# Tuning a nanobody against a peptidase C51 domain protein

The starting design is a 119-residue nanobody that rests its three binding loops, the CDRs, and part of its framework against a peptidase C51 domain-containing protein. Every structure and change in binding described here is computed rather than measured.

Target sequence: MDQLAALNTPTSSTPSSNRIVGGRPAGCPSAFCGCGAALRVFGRIVPELNLAANWLRFPRTSPAPGMVAARRGHVFVLEQHVGGDVWMAYDANSGGHTTRIHARSLRGYTVVNPRGAEI

Starting nanobody: QVQLQESGGGLVQAGGSLRLSCAASGYSVSDIDHAWYRQAPGKEREFVAAILTDGGTSYADSVKGRFTISRDNAKNTVYLQMNSLKPEDTAVYYCAAFLDASGKLKFYWGQGTQVTVSS

The predicted pose of the binder on its target:
Amino acid sequence: MDQLAALNTPTSSTPSSNRIVGGRPAGCPSAFCGCGAALRVFGRIVPELNLAANWLRFPRTSPAPGMVAARRGHVFVLEQHVGGDVWMAYDANSGGHTTRIHARSLRGYTVVNPRGAEI
Amino acid sequence: QVQLQESGGGLVQAGGSLRLSCAASGYSVSDIDHAWYRQAPGKEREFVAAILTDGGTSYADSVKGRFTISRDNAKNTVYLQMNSLKPEDTAVYYCAAFLDASGKLKFYWGQGTQVTVSS
């Protein structure tokens, strides 16, 4: 694991560990972490998943790309392993009402498989 | 230009301590996620510890409770304090910064510093 896969946009003039990839998606509520995660995972809004806690109803799994880290109040999508419990995340509503690609620790989160559920 | 330079390695007896330093240039350490990895001969490079821009830290299970990652923003340096060292900690230790300076997010690596723990 010597190099992360590129999650690219055009060159930034200032070095940064995160990349803002958007704001609140159209059709999402102001608290949009669940809504943004559903758009990333399923390609569509799933109204029941606008509430972050409802992600916890999916089957628990080991961390892997495409799985979701969830807790009451926040969710993010696992994109690529950095090391230990740290993952590059697609992280909707992750500060300043933005969606970011950045590293997150899984501490305090339950990892779930959104495609292995009986939804 | 992004550069990382490790120092502080050496030979130490089991039970001893070392502090590794990772001096950064070309960016501010407070803005960038950092990690330490290590590689023993004939083994894959393995994750040791990370410090994220929000101050969150993460550790491999094998070092938890013995190693501490930190940073000093004024010196633009990341540290790895290694206590209660064991022969199995013998490795080349690499500092890594995860950042976008070239149009994609990737790890930038130092050249490594050797740590040898004798029994």

Numbering is sequential along each chain. CDR1 and CDR3 gather around the target's Pro15 to Ser17 loop. Framework residues Tyr37 and Phe47 meet the target's Val82 to Gly84 stretch, while CDR2 lies against target Asp85, Ala103, Arg104 and Arg107. Each design is built from, and compared with, the best one so far, called the reference.

## 1. Serine 58 and lysine 104

Swapping serine 58 to aspartate and lysine 104 to arginine gives a design predicted to perform far worse than the starting reference. Binder Ser58 hydrogen-bonds to target Asp85, while Lys104 has no steady partner. The variant cannot be placed confidently, so repulsion between the two aspartates is only a plausible explanation.

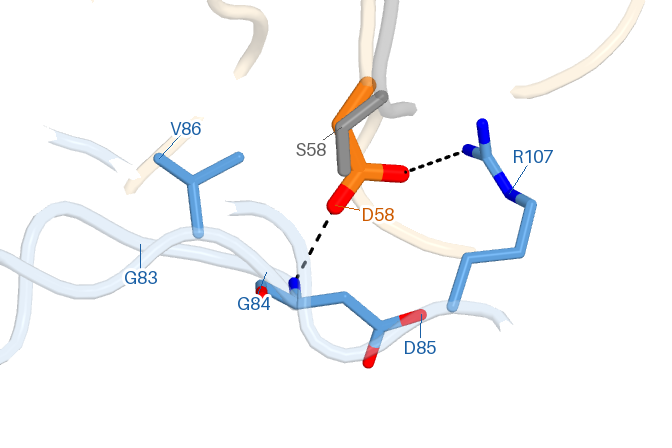
Serine 58 to aspartate near target Asp85 and Arg107, with the old side chain gray, the new one orange and target residues blue. Throughout, dashed lines are the polar contacts of just the one model drawn; only those that persist from model to model count as bonds in the text.

## 2. Leucine 52

If leucine 52 is changed to phenylalanine, the nanobody is expected to bind far less strongly. The leucine, in CDR2, nestles against target Ala103 and Arg104. No reliable pose emerges with phenylalanine, whose rigid ring may be too bulky for this spot. Leucine stays.

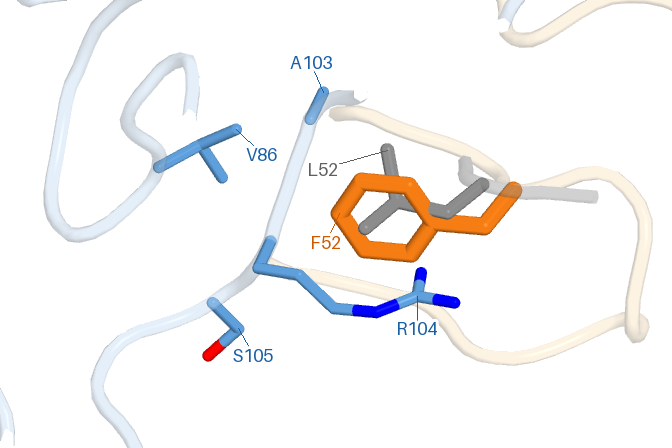
Leucine 52 to phenylalanine beside target Val86, Ala103 and Arg104.

## 3. Glycine 56 and serine 102

On this prediction, glycine 56 to aspartate with serine 102 to glycine would make binding stronger. Neither original residue holds a steady contact, and nor does Gly102, but the binder's new Asp56 forms a salt bridge with target Arg107. The pose shifts, moving binder Phe98 from target Met88 to Val82.

Pairing opposite charges is an appealing explanation, although the swaps are not tested separately. Both enter the new reference.

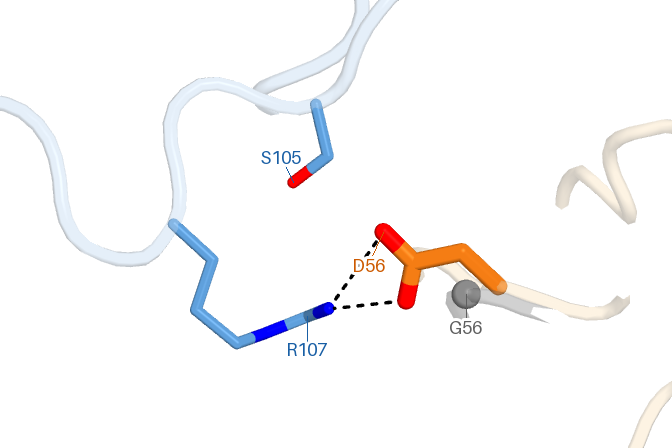
Glycine 56 to aspartate with target Ser105 and Arg107.

## 4. Aspartate 33 and phenylalanine 98

The computed change in binding for aspartate 33 to glutamine plus phenylalanine 98 to threonine is a decrease. Both positions keep their backbone hydrogen bonds to target Ser17. The glutamine also reaches target Ala103, and the threonine still meets Val82.

The pose shifts, and binder Asp100 stops packing against target Arg19, but the contacts do not clearly explain the decline. Neither swap is kept.

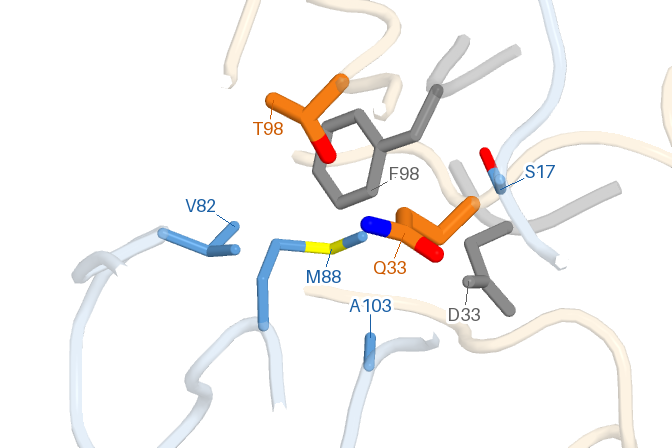
Aspartate 33 to glutamine and phenylalanine 98 to threonine among target Ser17, Val82, Met88 and Ala103.

## 5. Serine 58, alanine 101 and glycine 102

The binder bearing serine 58 to isoleucine, alanine 101 to phenylalanine and glycine 102 to tyrosine falls far short of the reference in the prediction. Its placement is uncertain. Isoleucine lacks the hydroxyl that serine offers target Asp85, and the aromatic rings add bulk at CDR3 positions that had no steady contact. Either could be costly, and all three swaps are dropped.

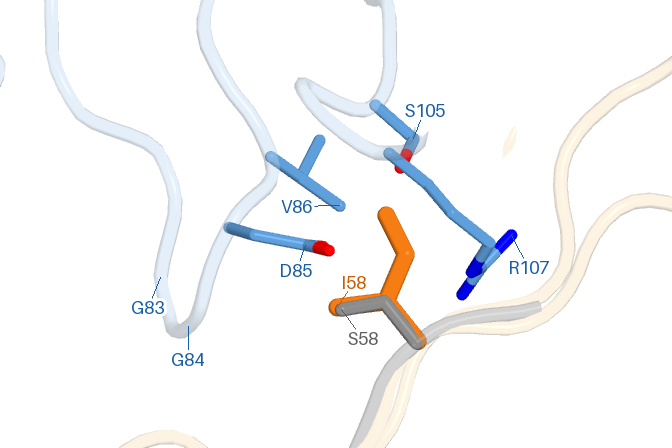
Serine 58 to isoleucine near target Asp85 and Val86, with the variant laid onto the earlier design's pose.

## 6. Aspartate 33 and tyrosine 108

With aspartate 33 to glutamate and tyrosine 108 to serine, the design is predicted to perform far worse than the reference. Binder Asp33 sits against target Ser17 and makes a backbone hydrogen bond to it, whereas Tyr108 has no consistent contact. Glutamate keeps the charge but adds length. Without a trustworthy pose the cause remains open, and the reference stands.

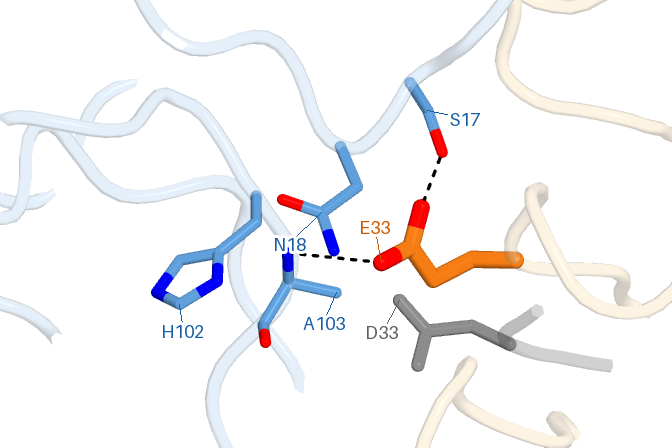
Aspartate 33 to glutamate near target Ser17, Asn18, His102 and Ala103.

## 7. Aspartate 33, aspartate 56 and leucine 99

Change aspartate 33 to glycine, aspartate 56 to tyrosine and leucine 99 to glutamine, and the nanobody is expected to bind about as strongly. Binder Gly33 only grazes target Ser17. Tyr56 gives up the salt bridge to target Arg107, instead hydrogen-bonding to target Asp85 and leaning on Ser105.

Where the leucine made only light contact, binder Gln99 packs against target Pro15 and hydrogen-bonds to the backbone of Ser16. Gains and losses may cancel, and the reference is unchanged.

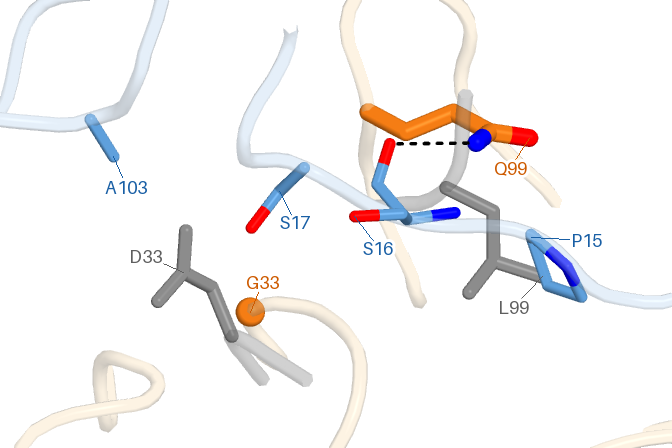
Leucine 99 to glutamine and aspartate 33 to glycine beside target Pro15, Ser16 and Ser17.

## 8. Leucine 105

By this calculation, leucine 105 to phenylalanine would strengthen binding. In the reference, this CDR3 leucine packs only against target Met88. The phenylalanine spreads across target Ser17, Asn18, Arg19, Met88 and Ile101. Nearby, binder Phe98 regains target Met88, and binder Phe107 settles against target Val82.

This lone swap earns the credit, probably because the broad ring covers more of a partly hydrophobic surface. It joins the reference.

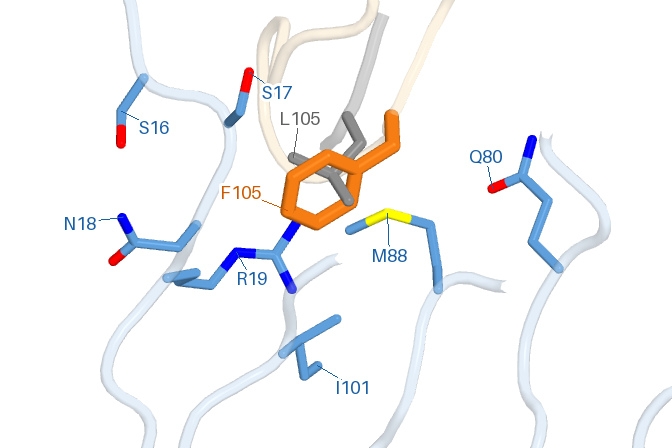
Leucine 105 to phenylalanine among target Ser17, Asn18, Arg19, Met88 and Ile101.

## 9. Aspartate 33 and leucine 99

For aspartate 33 to serine with leucine 99 to proline, the predicted change in binding is a large decrease. Binder Ser33 loses the hold on target Ser17 and merely brushes Ala103. Pro99 packs against target Pro15, which the leucine only skimmed.

In the shifted pose, binder Tyr27 and Ile32 leave target Pro15, and binder Phe98 loses its backbone hydrogen bond to target Ser17. A loosened grip on this loop may explain the result. Both swaps are discarded.

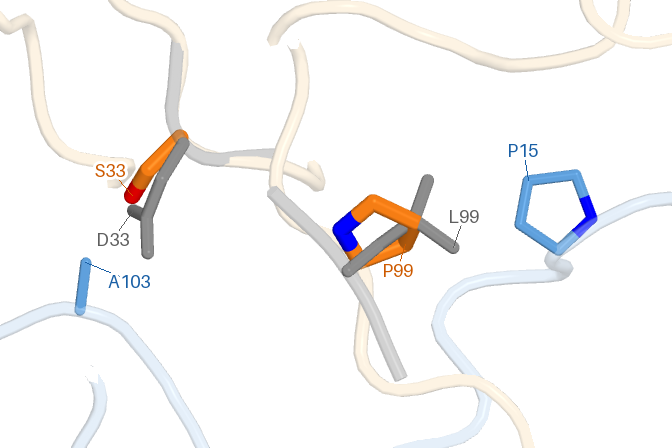
Leucine 99 to proline and aspartate 33 to serine near target Pro15 and Ala103, with the old binder laid onto the new pose.

## 10. Threonine 57, serine 58 and leucine 99

The design carrying threonine 57 to tyrosine, serine 58 to arginine and leucine 99 to isoleucine is predicted to underperform the reference. Binder Arg58 replaces the hydrogen bond to target Asp85 with a salt bridge, but also lies close to the positive target Arg107. Tyr57 loses threonine's backbone hydrogen bond to that same arginine, while Ile99 rests on target Pro15.

Repulsion and the lost bond may outweigh the new charge pair. Nothing carries forward.

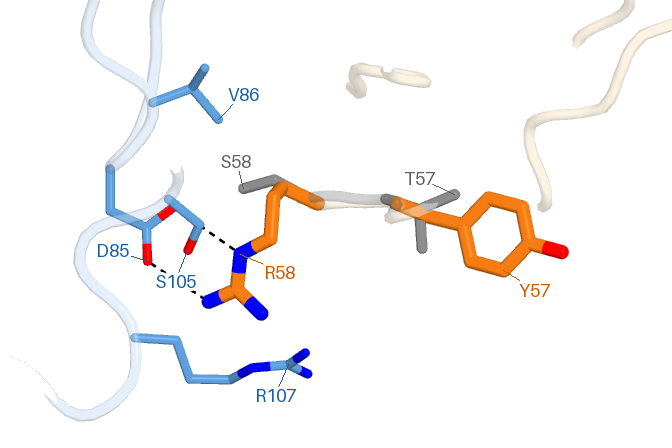
Serine 58 to arginine and threonine 57 to tyrosine with target Asp85, Val86, Ser105 and Arg107.

## 11. Aspartate 100 and glycine 103

Swapping aspartate 100 to glutamine and glycine 103 to aspartate leaves modelled performance on par with the reference. Binder Gln100 keeps the backbone pairing with target Ser16 but trades a salt bridge to Arg19 for simple packing. Binder Asp103 loses glycine's backbone hydrogen bond to target Arg19 and hardly reaches it. These polar links appear dispensable here, but the swaps are not adopted.

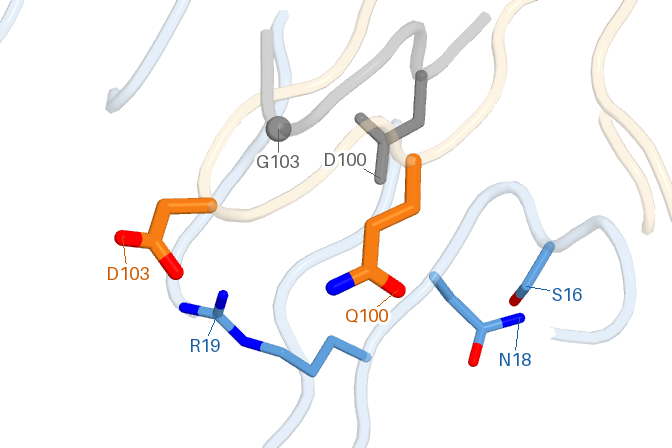
Aspartate 100 to glutamine and glycine 103 to aspartate near target Ser16, Asn18 and Arg19.

## 12. Lysine 104

If lysine 104 alone is changed to arginine, the nanobody is expected to bind about as strongly, so lysine stays. Either side chain makes only glancing contact with target Arg19. Although the reference has changed since design 1, this suggests that serine 58 to aspartate was the damaging swap there.

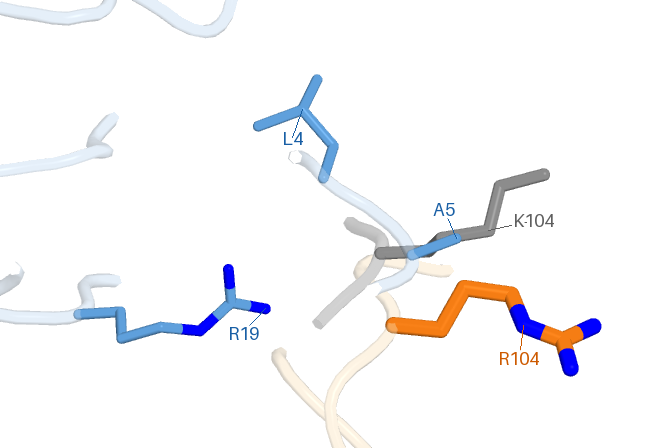
Lysine 104 to arginine with target Leu4, Ala5 and Arg19.

## 13. Serine 58 and phenylalanine 98

As modelled, serine 58 to asparagine with phenylalanine 98 to methionine would weaken binding. Binder Asn58 still hydrogen-bonds to target Asp85, now at its backbone, and packs against Val86. Met98 keeps target Ser17 and Val82 but loses Met88.

The pose shifts, drawing binder Phe105 away from target Asn18 and Arg19. Either swap could be responsible, and neither is retained.

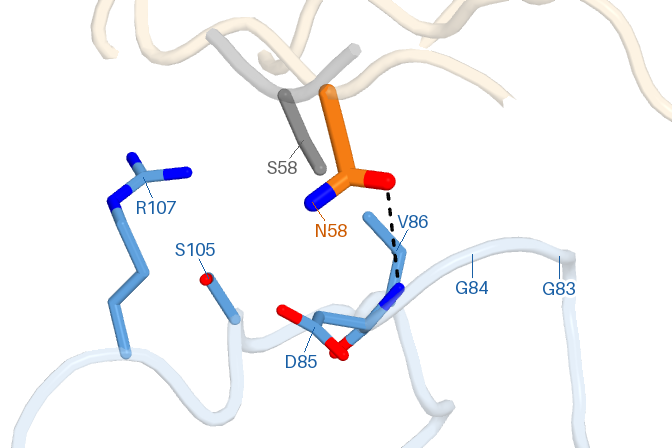
Serine 58 to asparagine beside target Asp85, Val86 and Arg107.

## 14. Serine 58 and phenylalanine 105

The computed effect of serine 58 to aspartate plus phenylalanine 105 to leucine is a large drop in binding. In a shifted pose, binder Asp58 gains a salt bridge to target Arg107 but sits near the negative Asp85, serine's former partner. Leu105 keeps target Ser17 and Ile101 while losing Asn18, Arg19 and Met88. Repulsion and thinner packing may both contribute, and the reference holds.

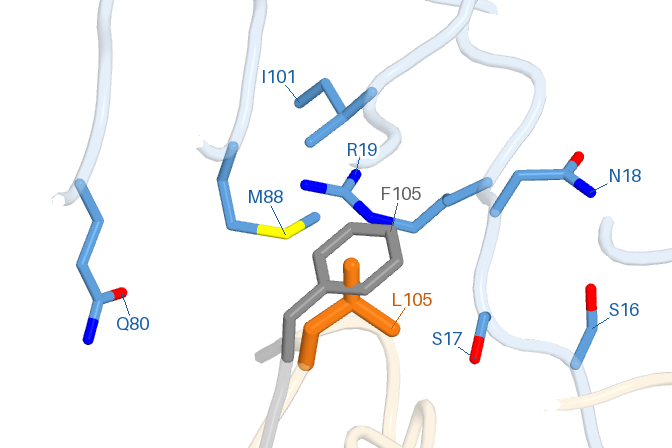
Phenylalanine 105 to leucine among target Ser17, Asn18, Arg19, Met88 and Ile101.

## 15. Leucine 52

The binder with leucine 52 changed to glutamate trails far behind the reference in predicted binding. Leucine rests on target Ala103, and the variant has no dependable pose. Burying a charge against a nonpolar side chain is generally costly. Together with design 2, this suggests the site needs a hydrophobic group of modest size, and leucine remains.

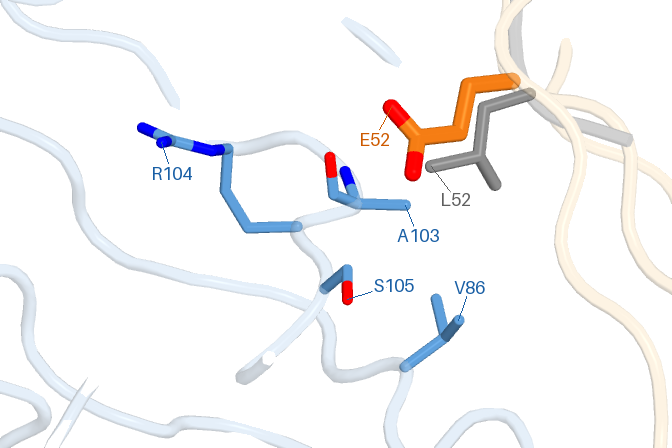
Leucine 52 to glutamate near target Val86, Ala103 and Arg104.

## 16. Aspartate 33, glycine 103 and phenylalanine 107

The variant combining aspartate 33 to lysine, glycine 103 to isoleucine and phenylalanine 107 to leucine is predicted to perform far worse than the reference. Binder Lys33 keeps target Ser17 and adds hydrogen bonds to target His102 and the Ala103 backbone.

However, binder Ile103 loses the backbone bond to target Arg19, and binder Leu107 leaves target Val82. The pose shifts, and binder Leu52 comes off target Ala103. The added bonds apparently cannot compensate, and the swaps are dropped.

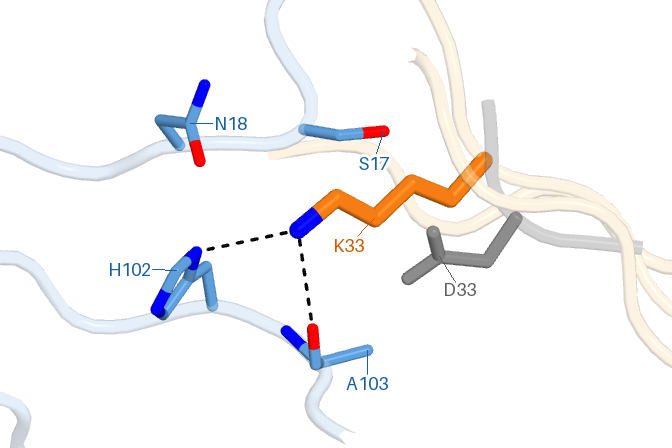
Aspartate 33 to lysine with target Ser17, His102 and Ala103.

## 17. Valine 29, phenylalanine 105 and lysine 106

Change valine 29 to isoleucine, phenylalanine 105 to leucine and lysine 106 to valine, and the nanobody is expected to bind more strongly. The pose shifts. Of the ring's target partners, Leu105 keeps only Met88, but it adds packing against target Val82 and a backbone hydrogen bond to Gln80. Binder Val106 meets target Gln3, where lysine had no steady contact. Position 29 has none before or after.

Elsewhere, binder Asp31 and Thr53 gain hydrogen bonds to target Ser17 and Asn18, respectively, while binder Asp100 loses its backbone pairing with target Ser16. Leucine 105 seems to suit this rearranged interface, though no single swap can take the credit. All three are kept.

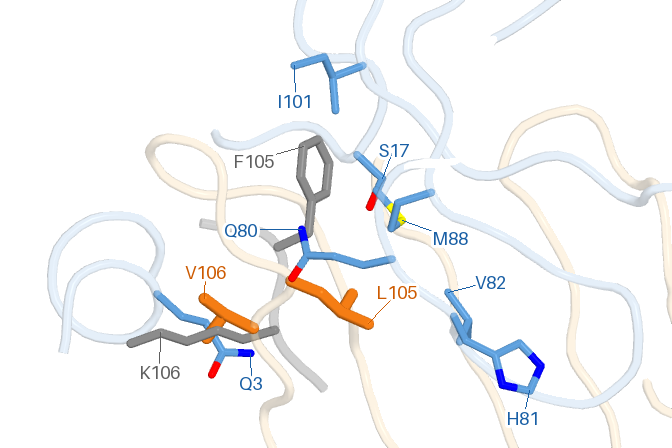
Phenylalanine 105 to leucine and lysine 106 to valine with target Gln3, Gln80, Val82 and Met88.

## What this target wants

Design 17 is the best overall, with predicted binding far better than the start. It differs from the start by Ile29, Asp56, Gly102 and Val106.

Final nanobody: QVQLQESGGGLVQAGGSLRLSCAASGYSISDIDHAWYRQAPGKEREFVAAILTDGDTSYADSVKGRFTISRDNAKNTVYLQMNSLKPEDTAVYYCAAFLDAGGKLVFYWGQGTQVTVSS

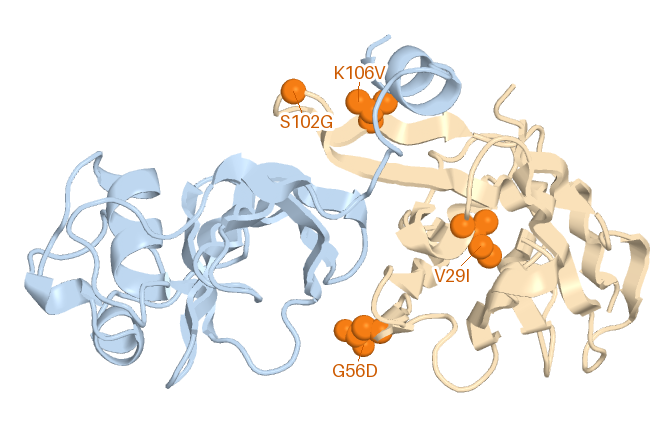
The whole final complex, with the target pale blue, the binder pale orange and side chains that differ from the start as orange spheres.

In CDR2, the predictions favor a medium-sized hydrophobic leucine at 52 against target Ala103, an aspartate at 56 facing target Arg107, and a small, neutral serine at 58 bonding to target Asp85. With those opposite target charges so close together, either charge at binder position 58 finds a repulsive neighbor as well as a partner.

In CDR3, they favor hydrophobic cover over target Val82 and Met88, supplied by binder Phe98, Phe107 and position 105. Phenylalanine beats leucine at 105 as a lone swap, yet leucine serves in the final pose, so the choice seems to depend on context. Binder Asp31, Asp33 and Phe98 hold target Ser17 through backbone hydrogen bonds, while framework Tyr37 and Phe47 support the target's Val82 to Gly84 stretch.

The predictions argue most directly against an aromatic ring or a negative charge at binder position 52. Combined swaps also caution against replacing Ser58 or Phe98, and against changes that loosen the hold on the target's Pro15 to Ser17 loop without offering something in return.